# Tuning an antibody against a CheY-like receiver domain

The surface this antibody Fv covered was a stretch of helix and the loops around it, a mix of hydrophobic and charged side chains. It belongs to the CheY-like receiver domain of a Rhizobium/Agrobacterium response regulator that also contains an HTH DNA-binding domain.

Target sequence: MVNILIVEDQWLLSSAVEEAVLSLGHEAIGTATTAKEAYELADKAQVAFVDVNLIDGATGPEIGRRLAADGVTVVFMTGNPEQLGSGVDGALGVISKPVMDLELVETIQFATDHHAGRDCIAPKRFIAFH

Starting Fv: VH: EVQLVQSGAEVKKPGESLKISCKGSGYTKKSDLIGWVRQMPGKGLEWMGIIKFHTLFTRYSPSFQGQVTISADKSISTAYLQWSSLKASDTAMYYCARFSVTDPDSIFWGQGTLVTVSS VL: DIVMTQSPDSLAVSLGERATINCKSSQSLRSDMYQIDALAWYQQKPGQPPKLLIYWADKRQSGVPDRFSGSGSGTDFTLTISSLQAEDVAVYYCQQYYSSSMTFGQGTKVEIK

Here is the predicted structure of the unmutated complex.
């Protein structure tokens, strides 16, 4: 069981991610739509899924960098992957929206297995940061 | 056939506590949100906050953060709105509404609970 | 929070004439996952709860007369009543449900001219 933070302003998407997280036997510790909300939930997070554009602007890259600096396994899930440039230090990488139901499950399994130090296979469309 | 049934009208004095309810009947899914909406006399609709039944997570409008408490009892499909100390300015109609991820045409409103706070 | 701004605040229209209400959001309501705009329109008459007219910006709720239509995308949305009837006198609200904040426009009062 892994504690997962979802940083996403679309409630339809965040709810779908929460359902997938719970169906895989993990804990959804909350949904954040701003940097402030993300940092308020961060101390319990082990894995985070982070969008680039949120209600408070394009704050996702800095949220991801800060979470990763604290040891959180960070994957970006966004319709604007170009805004991540060459990557975000400490984050695993990015998968661009839309993320289909099976691909969403694969992404959660990858991130949680990576966090646990298990052998893992990245989804086909996942772009790793170096 | 989903219905939201709210508790009855309340007449209260300033400083009293109050808890009003919103019960779903028929069908309430795990991913449902229940939102609370205030309408002051002669005014528009104001979003107060929501609760996700599945996780019990709440989110409040900044204007209502710390002013009310939203909670739920999943076992009876009921959401609550409560005040620890009512003010006369809390006199309003209060609606609950249900939103669902899986049923996009399934936005349902309760009938409203009139709360009157006067000396 | 996403700010929803309606115009006009009030509107007087002759019976049988077209009524047009505009709604603007402070950011896009377009879901890049579901390819829909998360906007609803409501009608509210005195002493009644709001009644859903339009969901996903342009989908008419079951039982709503076809004189009501929604249009627009992104940040700009319109409710149109093609031929105003006496029973259409009400206040109309737009609401975003893109985020869990679910904010409303300030409302537009529609009256018979």
């Amino acid at each position: 069981m892994v504690n997962i933070l979802i940083v996403e302003d679309q409630w339809l998407l965040s709810s779908a991610v929460e359902e997938a997280v719970l169906s895989l036997g993990h804990e959804a510790i909350g949904t954040a739509t701003t940097a402030k909300e993300a940092y308020e939930l961060a101390d319990k997070a082990q894995v985070a899924f982070v969008d680039v554009n949120l209600i408070d602007g394009a704050t996702g890259p800095e949220i991801g960098r800060r979470l990763a600096a604290d040891g959180v396994t960070v994957v970006f899930m966004t319709g604007n992957p170009e805004q991540l440039g060459s990557g975000v230090d400490g984050a695993l990488g990015v998968i661009s929206k839309p993320v289909m139901d099976l691909e969403l499950v694969e992404t959660i399994q990858f991130a949680t297995d990576h966090h646990a130090g298990r052998d893992c296979i990245a989804p086909k469309r996942f772009i790793a940061f170096h | 056939e989903v219905q939201l049934v709210q508790s009855g009208a309340e007449v209260k004095k300033p400083g009293e506590s109050l808890k009003i309810s919103c019960k779903g009947s028929g069908y309430t899914k795990k991913s449902d949100l229940i939102g609370w909406v205030r309408q002051m006399p002669g005014k528009g609709l104001e979003w107060m906050g929501i609760i996700k039944f599945h996780t019990l997570f709440t989110r409040y409008s900044p204007s209502f953060q710390g002013q009310v408490t939203i909670s739920a009892d999943k076992s009876i499909s009921t959401a609550y709105l409560q005040w620890s100390s009512l003010k006369a300015s809390d006199t309003a109609m209060y609606y609950c509404a249900r939103f669902s991820v899986t049923d996009p045409d399934s936005i349902f409103w309760g009938q409203g609970t009139l709360v009157t706070v006067s000396s | 929070d996403i700010v929803m701004t309606q115009s006009p605040d009030s509107l007087a229209v002759s019976l049988g004439e077209r009524a047009t209400i505009n709604c603007k959001s402070s950011q896009s309501l377009r879901s890049d996952m579901y390819q829909i705009d998360a906007l609803a329109w409501y009608q509210q008459k005195p002493g009644q709860p709001p009644k859903l007219l339009i969901y996903w910006a342009d989908k008419r709720q079951s039982g709503v007369p076809d004189r009501f239509s929604g249009s627009g995308s992104g940040t700009d949305f319109t409710l149109t009543i093609s031929s105003l009837q006496a029973e259409d006198v009400a206040v109309y609200y737009c609401q975003q449900y893109y985020s869990s904040s679910m904010t409303f426009g300030q409302g537009t009062k529609v009256e018979i001219k």

All structures and effects on binding here were computed, and none was measured. Each design was built on the best one so far, the incumbent, and compared with it. Numbering runs sequentially along each chain rather than following an antibody scheme.

## Design 1

Heavy-chain L33R + H54F with light-chain S99F + S100K was predicted to bind far worse than the incumbent. The complex could not be modelled reliably, so only the old contacts offered clues.

Heavy-chain Leu33 had rested against the target's Trp11, and heavy-chain His54 against its Leu22. Both light-chain serines had grazed target Trp11. Crowding that ring with long, charged side chains may have been costly, but no single mutation could be blamed. The starting Fv stayed.

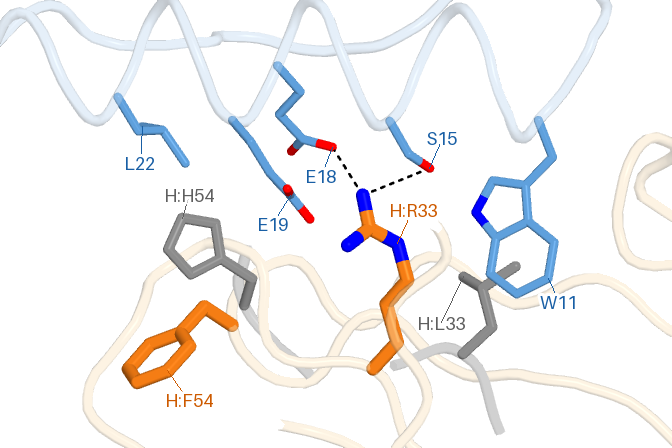
Heavy-chain L33R + H54F near target Trp11, Glu18 and Leu22, with old side chains in gray, new ones in orange and target residues in blue. Dashes in these pictures mark polar contacts in a single prediction; a bond that most other predictions lack is treated as absent in the text.

## Design 2

Honestly, heavy-chain S100D with light-chain D32T + Y98F looked like a step backward in the prediction. Again there was no trustworthy pose.

Light-chain Asp32 had formed a salt bridge with target Lys97, and both it and light-chain Tyr98 had hydrogen-bonded to target Gln10. Threonine lacks the charge and phenylalanine the hydroxyl. Heavy-chain Asp100 also added a charge where serine had skimmed target Trp11. Any of these could have mattered, and none was kept.

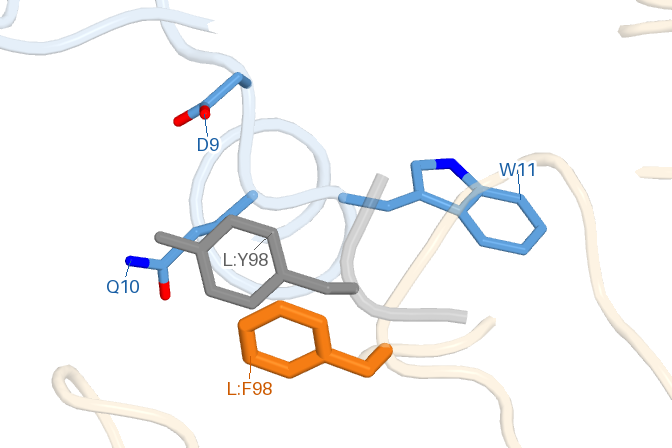
Light-chain Y98F beside target Asp9, Gln10 and Trp11.

## Design 3

Heavy-chain H54Y with light-chain Y34F + Y98W probably made little difference to binding, going by the model.

Light-chain Trp98 lost the hydrogen bond to target Gln10 but still lay against target Asp9 and Gln10 and kept the backbone bond to target Trp11. The old hydroxyl therefore seemed dispensable, at least in this combination. Light-chain Phe34 met target Leu12 just as tyrosine had. Heavy-chain Tyr54 let go of target Leu22, which heavy-chain Lys30 picked up. The incumbent held its place.

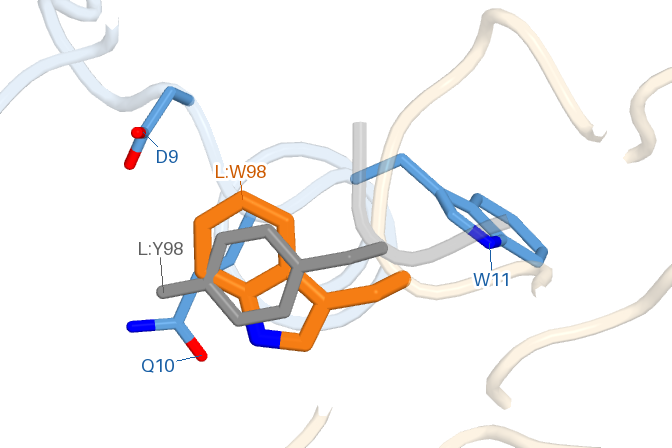
Light-chain Y98W with target Asp9, Gln10 and Trp11.

## Design 4

Relative to the incumbent, heavy-chain R59L with light-chain D32K + Y98L seemed to strongly disfavor the modelled complex. No dependable pose emerged.

Heavy-chain Arg59 had made a salt bridge with target Glu37 and a hydrogen bond with target Thr33, neither of which a leucine side chain can supply. Light-chain D32K put a positive charge where an acid had paired with target Lys97, and light-chain Y98L removed the ring lying over target Asp9 and Gln10. Lost charge pairing was a plausible cause, though not an isolated one. The set was discarded.

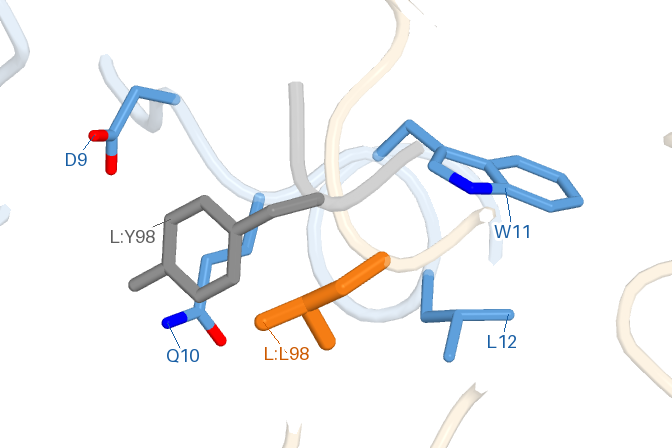
Light-chain Y98L near target Asp9, Gln10, Trp11 and Leu12.

## Design 5

The predicted binding verdict for heavy-chain I107L was an improvement. Neither isoleucine nor leucine made lasting contact with the target from this CDR-H3 position, so the effect was presumably indirect.

Heavy-chain Thr102 gained contact with target Ala16 and Ser15, and heavy-chain Ile50 with target Trp11. Meanwhile, hydrogen bonds to target Gln10, Trp11 and Glu19 dropped out. Moving the side chain's branch point may have let the loop settle differently, though the contacts did not establish that. This became the incumbent.

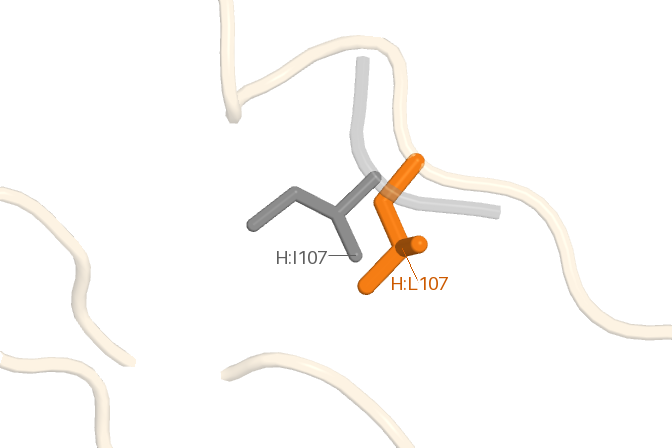
Heavy-chain I107L, with the old binder overlaid on the new pose and no target residue near enough to draw.

## Design 6

Heavy-chain T55N with light-chain M33N + Y34F came out as a large predicted improvement.

Heavy-chain Thr55 had only brushed the target, whereas asparagine hydrogen-bonded to the backbone of target Ala28. Light-chain Met33 had leaned on target Leu13, Pro98 and Val99. Its replacement kept the leucine and proline contacts, reached target Lys97 and hydrogen-bonded to the backbone of target Val99. Loops often leave backbone groups exposed, and a short amide is well suited to pairing with them.

Light-chain Phe34 added target Leu13 and Met100 to its existing partners, target Leu12 and Ala16. Elsewhere, heavy-chain Ser31 regained its hydrogen bond to target Glu19. Credit could not be divided, although Y34F had also been in the neutral design 3. All three mutations were carried forward.

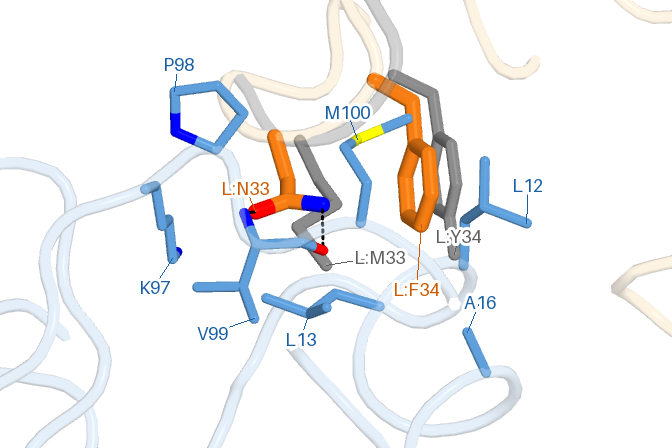
Light-chain M33N + Y34F among target Leu12, Leu13, Ala16, Lys97, Pro98, Val99 and Met100.

## Design 7

Next to the incumbent, the heavy-chain F99I variant was predicted to bind far worse.

Phenylalanine had sat against target Trp11, and the shorter isoleucine did not hold that contact. Heavy-chain Ser100 also lost a hydrogen bond to target Glu19, and light-chain Asp32 lost its backbone bond to target Gln10. In this background, the aromatic ring apparently helped seat the binder around the tryptophan. Design 6 remained the incumbent.

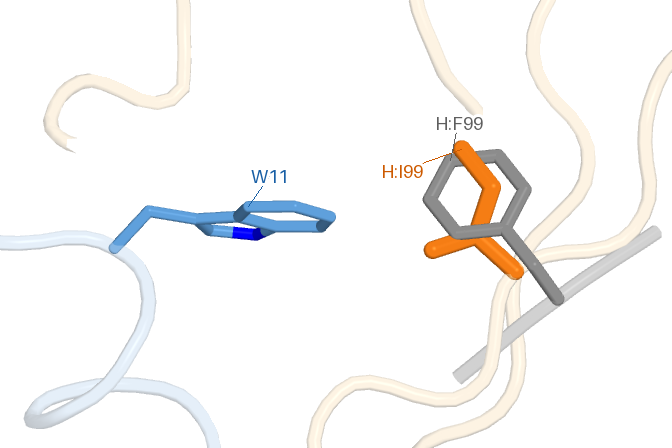
Heavy-chain F99I next to target Trp11.

## Design 8

Heavy-chain V101I with light-chain R30Y + I36V honestly looked like a setback for predicted binding.

Heavy-chain Ile101 touched the same target residues as valine had: Trp11, Leu12 and Ser15. The smaller light-chain Val36 largely withdrew from target Leu12, and light-chain Tyr30 lost arginine's faint contact with target Gln10. The salt bridge from light-chain Asp32 to target Lys97 disappeared too. These losses hinted at a loosened CDR-L1, and the mutations were dropped.

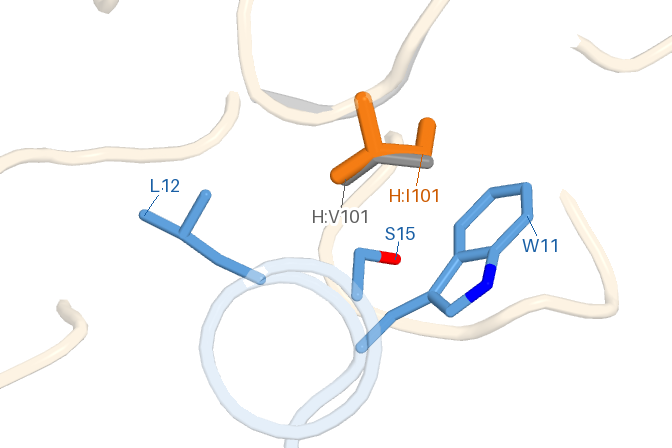
Heavy-chain V101I against target Trp11, Leu12 and Ser15.

## Design 9

Heavy-chain S31R probably impaired binding, according to the prediction.

An arginine near target Glu19 might sound attractive, but no salt bridge formed. It lay along target Glu19 and Leu22 and gave up serine's hydrogen bond to the glutamate. Heavy-chain His54 also lost contact with target Glu18. The position seemed to suit a short donor better than a long, flexible cation, and serine stayed.

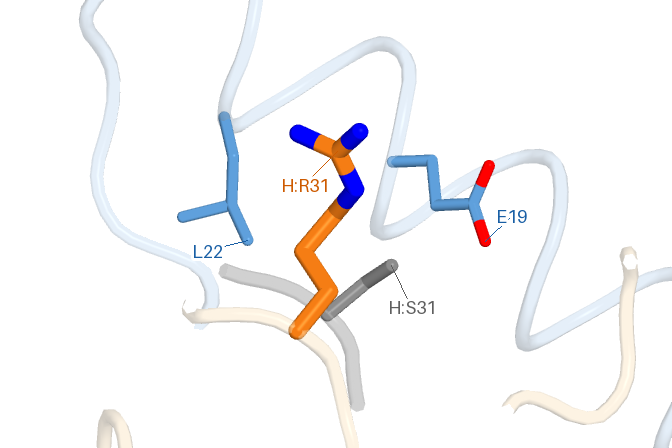
Heavy-chain S31R beside target Glu19 and Leu22.

## Design 10

Compared with the incumbent, heavy-chain V101I + T102L with light-chain Y97L was predicted to disfavor complex formation.

Heavy-chain Thr102 had done two jobs, fitting against target Leu12, Ser15 and Ala16 while hydrogen-bonding to target Glu19. Leucine, with no hydroxyl, lost that bond as well as the Leu12 contact. Heavy-chain Ile101 no longer reached target Ser15, and light-chain Leu97 only grazed target Trp11, where tyrosine had made firm contact. The cost may have been shared among them. None was retained.

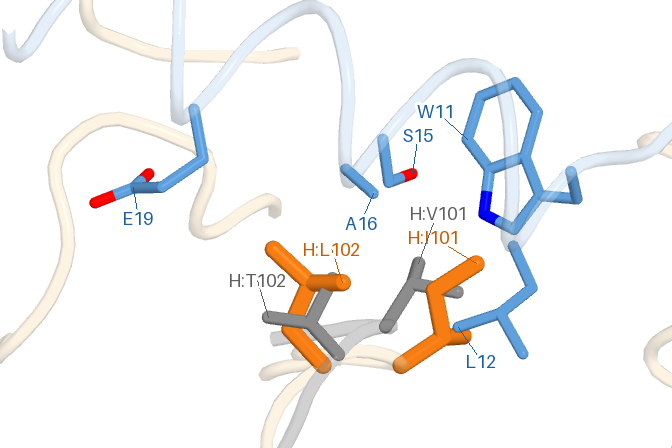
Heavy-chain V101I + T102L along target Trp11, Leu12, Ser15, Ala16 and Glu19.

## Design 11

For light-chain D32S + D37N + Y97L, the computed verdict was much weaker binding.

Light-chain Ser32 lost both the salt bridge to target Lys97 and the hydrogen bonding to target Gln10. Light-chain Leu97 again made only glancing contact with target Trp11, and position 37 of that chain stayed off the interface. Heavy-chain Arg59 gained a hydrogen bond to target Thr33, but apparently this could not offset the losses. The incumbent was unchanged.

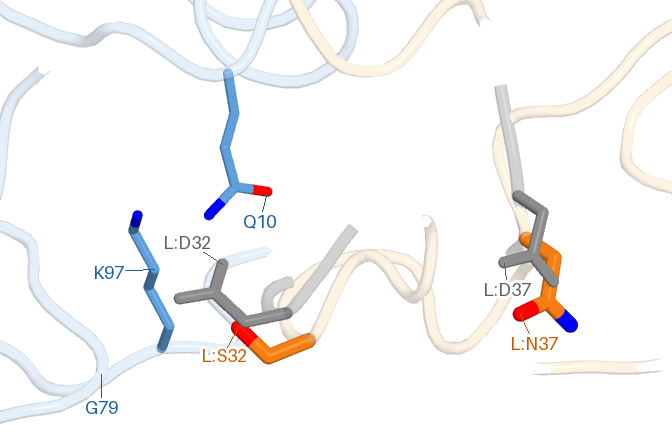
Light-chain D32S + D37N with target Gln10, Gly79 and Lys97.

## Design 12

Heavy-chain T102M with light-chain D32N + M102W was modelled as a probable impairment.

Light-chain Asn32, nearly aspartate's shape but uncharged, held none of the old contacts, which suggested that the charge mattered. Heavy-chain Met102 lost the hydrogen bond to target Glu19 and the contacts with target Leu12 and Ser15. Light-chain Trp102 still touched target Trp11, but heavy-chain Phe99 no longer did, perhaps because of crowding. This set was also left behind.

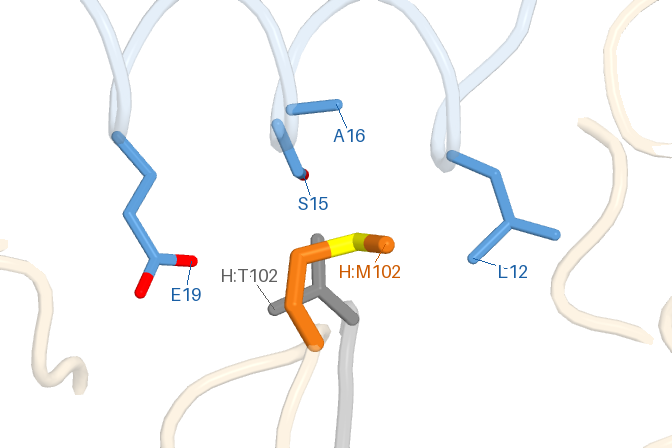
Heavy-chain T102M facing target Leu12, Ser15, Ala16 and Glu19.

## Design 13

The light-chain M102I variant was predicted to bind about as well as the incumbent.

Isoleucine took over methionine's contact with target Trp11, and the only loss was between light-chain Phe34 and target Ala16. Either medium-sized hydrophobic side chain seemed adequate here. Design 6 stayed on.

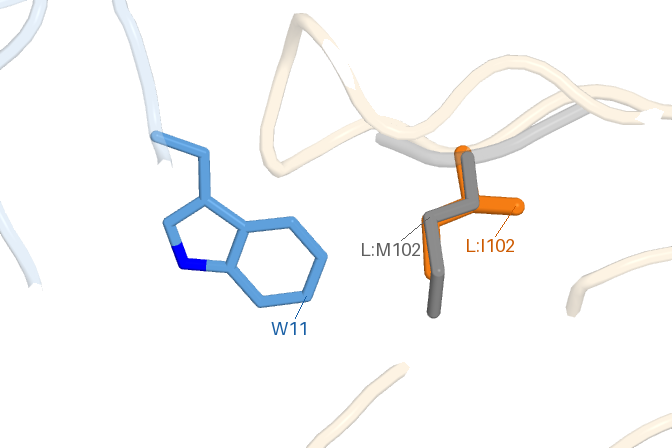
Light-chain M102I beside target Trp11.

## Design 14

Honestly, heavy-chain F99I + P104I with light-chain S99L + M102A looked like an improvement in predicted binding.

Light-chain Leu99 reached target Asp9 and Ile55, where serine had only skimmed target Trp11. A hydrophobic partner for that isoleucine was the most visible gain. Light-chain Ala102 mostly retreated from target Trp11, and neither new heavy-chain isoleucine made persistent target contact.

F99I had been very damaging alone in design 7, so its effect evidently depended on the accompanying mutations. Replacing proline may have freed CDR-H3 to adjust, but the contacts did not explain the rescue. All four mutations were kept.

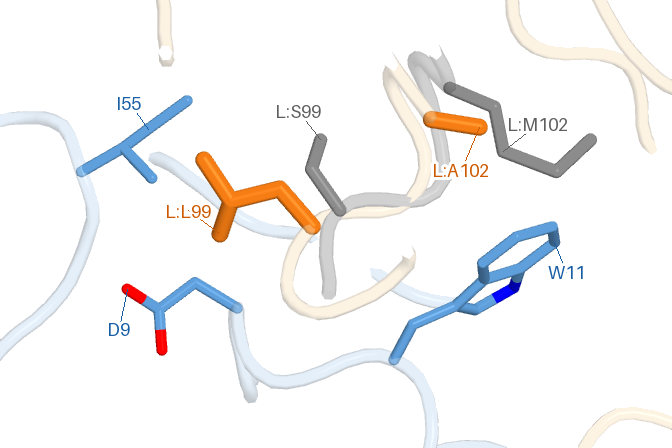
Light-chain S99L + M102A around target Asp9, Trp11 and Ile55.

## What this target wants

Design 14 was the best overall, with a confidently modelled interface and far better predicted binding than the start. It carried heavy-chain T55N + F99I + P104I + I107L and light-chain M33N + Y34F + S99L + M102A.

Final Fv: VH: EVQLVQSGAEVKKPGESLKISCKGSGYTKKSDLIGWVRQMPGKGLEWMGIIKFHNLFTRYSPSFQGQVTISADKSISTAYLQWSSLKASDTAMYYCARISVTDIDSLFWGQGTLVTVSS VL: DIVMTQSPDSLAVSLGERATINCKSSQSLRSDNFQIDALAWYQQKPGQPPKLLIYWADKRQSGVPDRFSGSGSGTDFTLTISSLQAEDVAVYYCQQYYLSSATFGQGTKVEIK

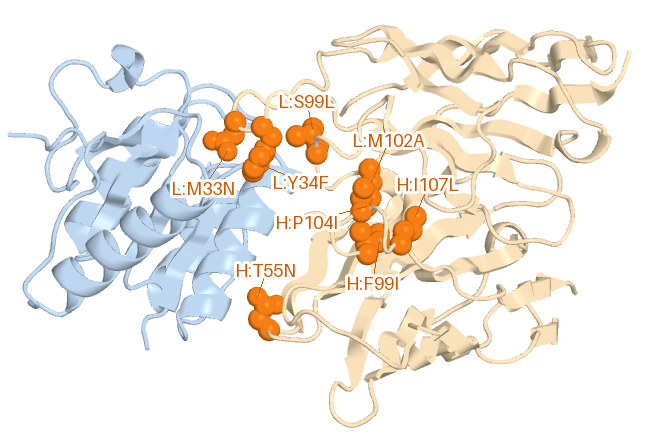
The final complex, with the target in pale blue, the binder in pale orange and side chains that differ from the start as orange spheres.

The predictions favored a hydrophobic enclosure for target Trp11, Leu12 and Leu13, supplied by heavy-chain Leu33, Ile50 and Val101 and light-chain Phe34, Ile36 and Tyr97. They also favored an aromatic at light-chain 98, over target Gln10, and possibly a leucine at light-chain 99, toward target Ile55.

Around that core, the preferred designs matched charges: light-chain Asp32 with target Lys97, and heavy-chain Lys29, Lys52 and Arg59 with target Glu19, Glu18 and Glu37, respectively. Small hydroxyl side chains at heavy-chain 31 and 102 suited target Glu19. Asparagines at heavy-chain 55 and light-chain 33 suited the target backbone at Ala28 and Val99.

The predictions argued against removing the acid at light-chain 32, lengthening heavy-chain 31 or 102, and putting leucine at light-chain 97, although only the serine substitution at heavy-chain 31 was tested alone. They also argued against giving up heavy-chain Phe99 by itself, a change that was tolerated only alongside other CDR-H3 and CDR-L3 mutations.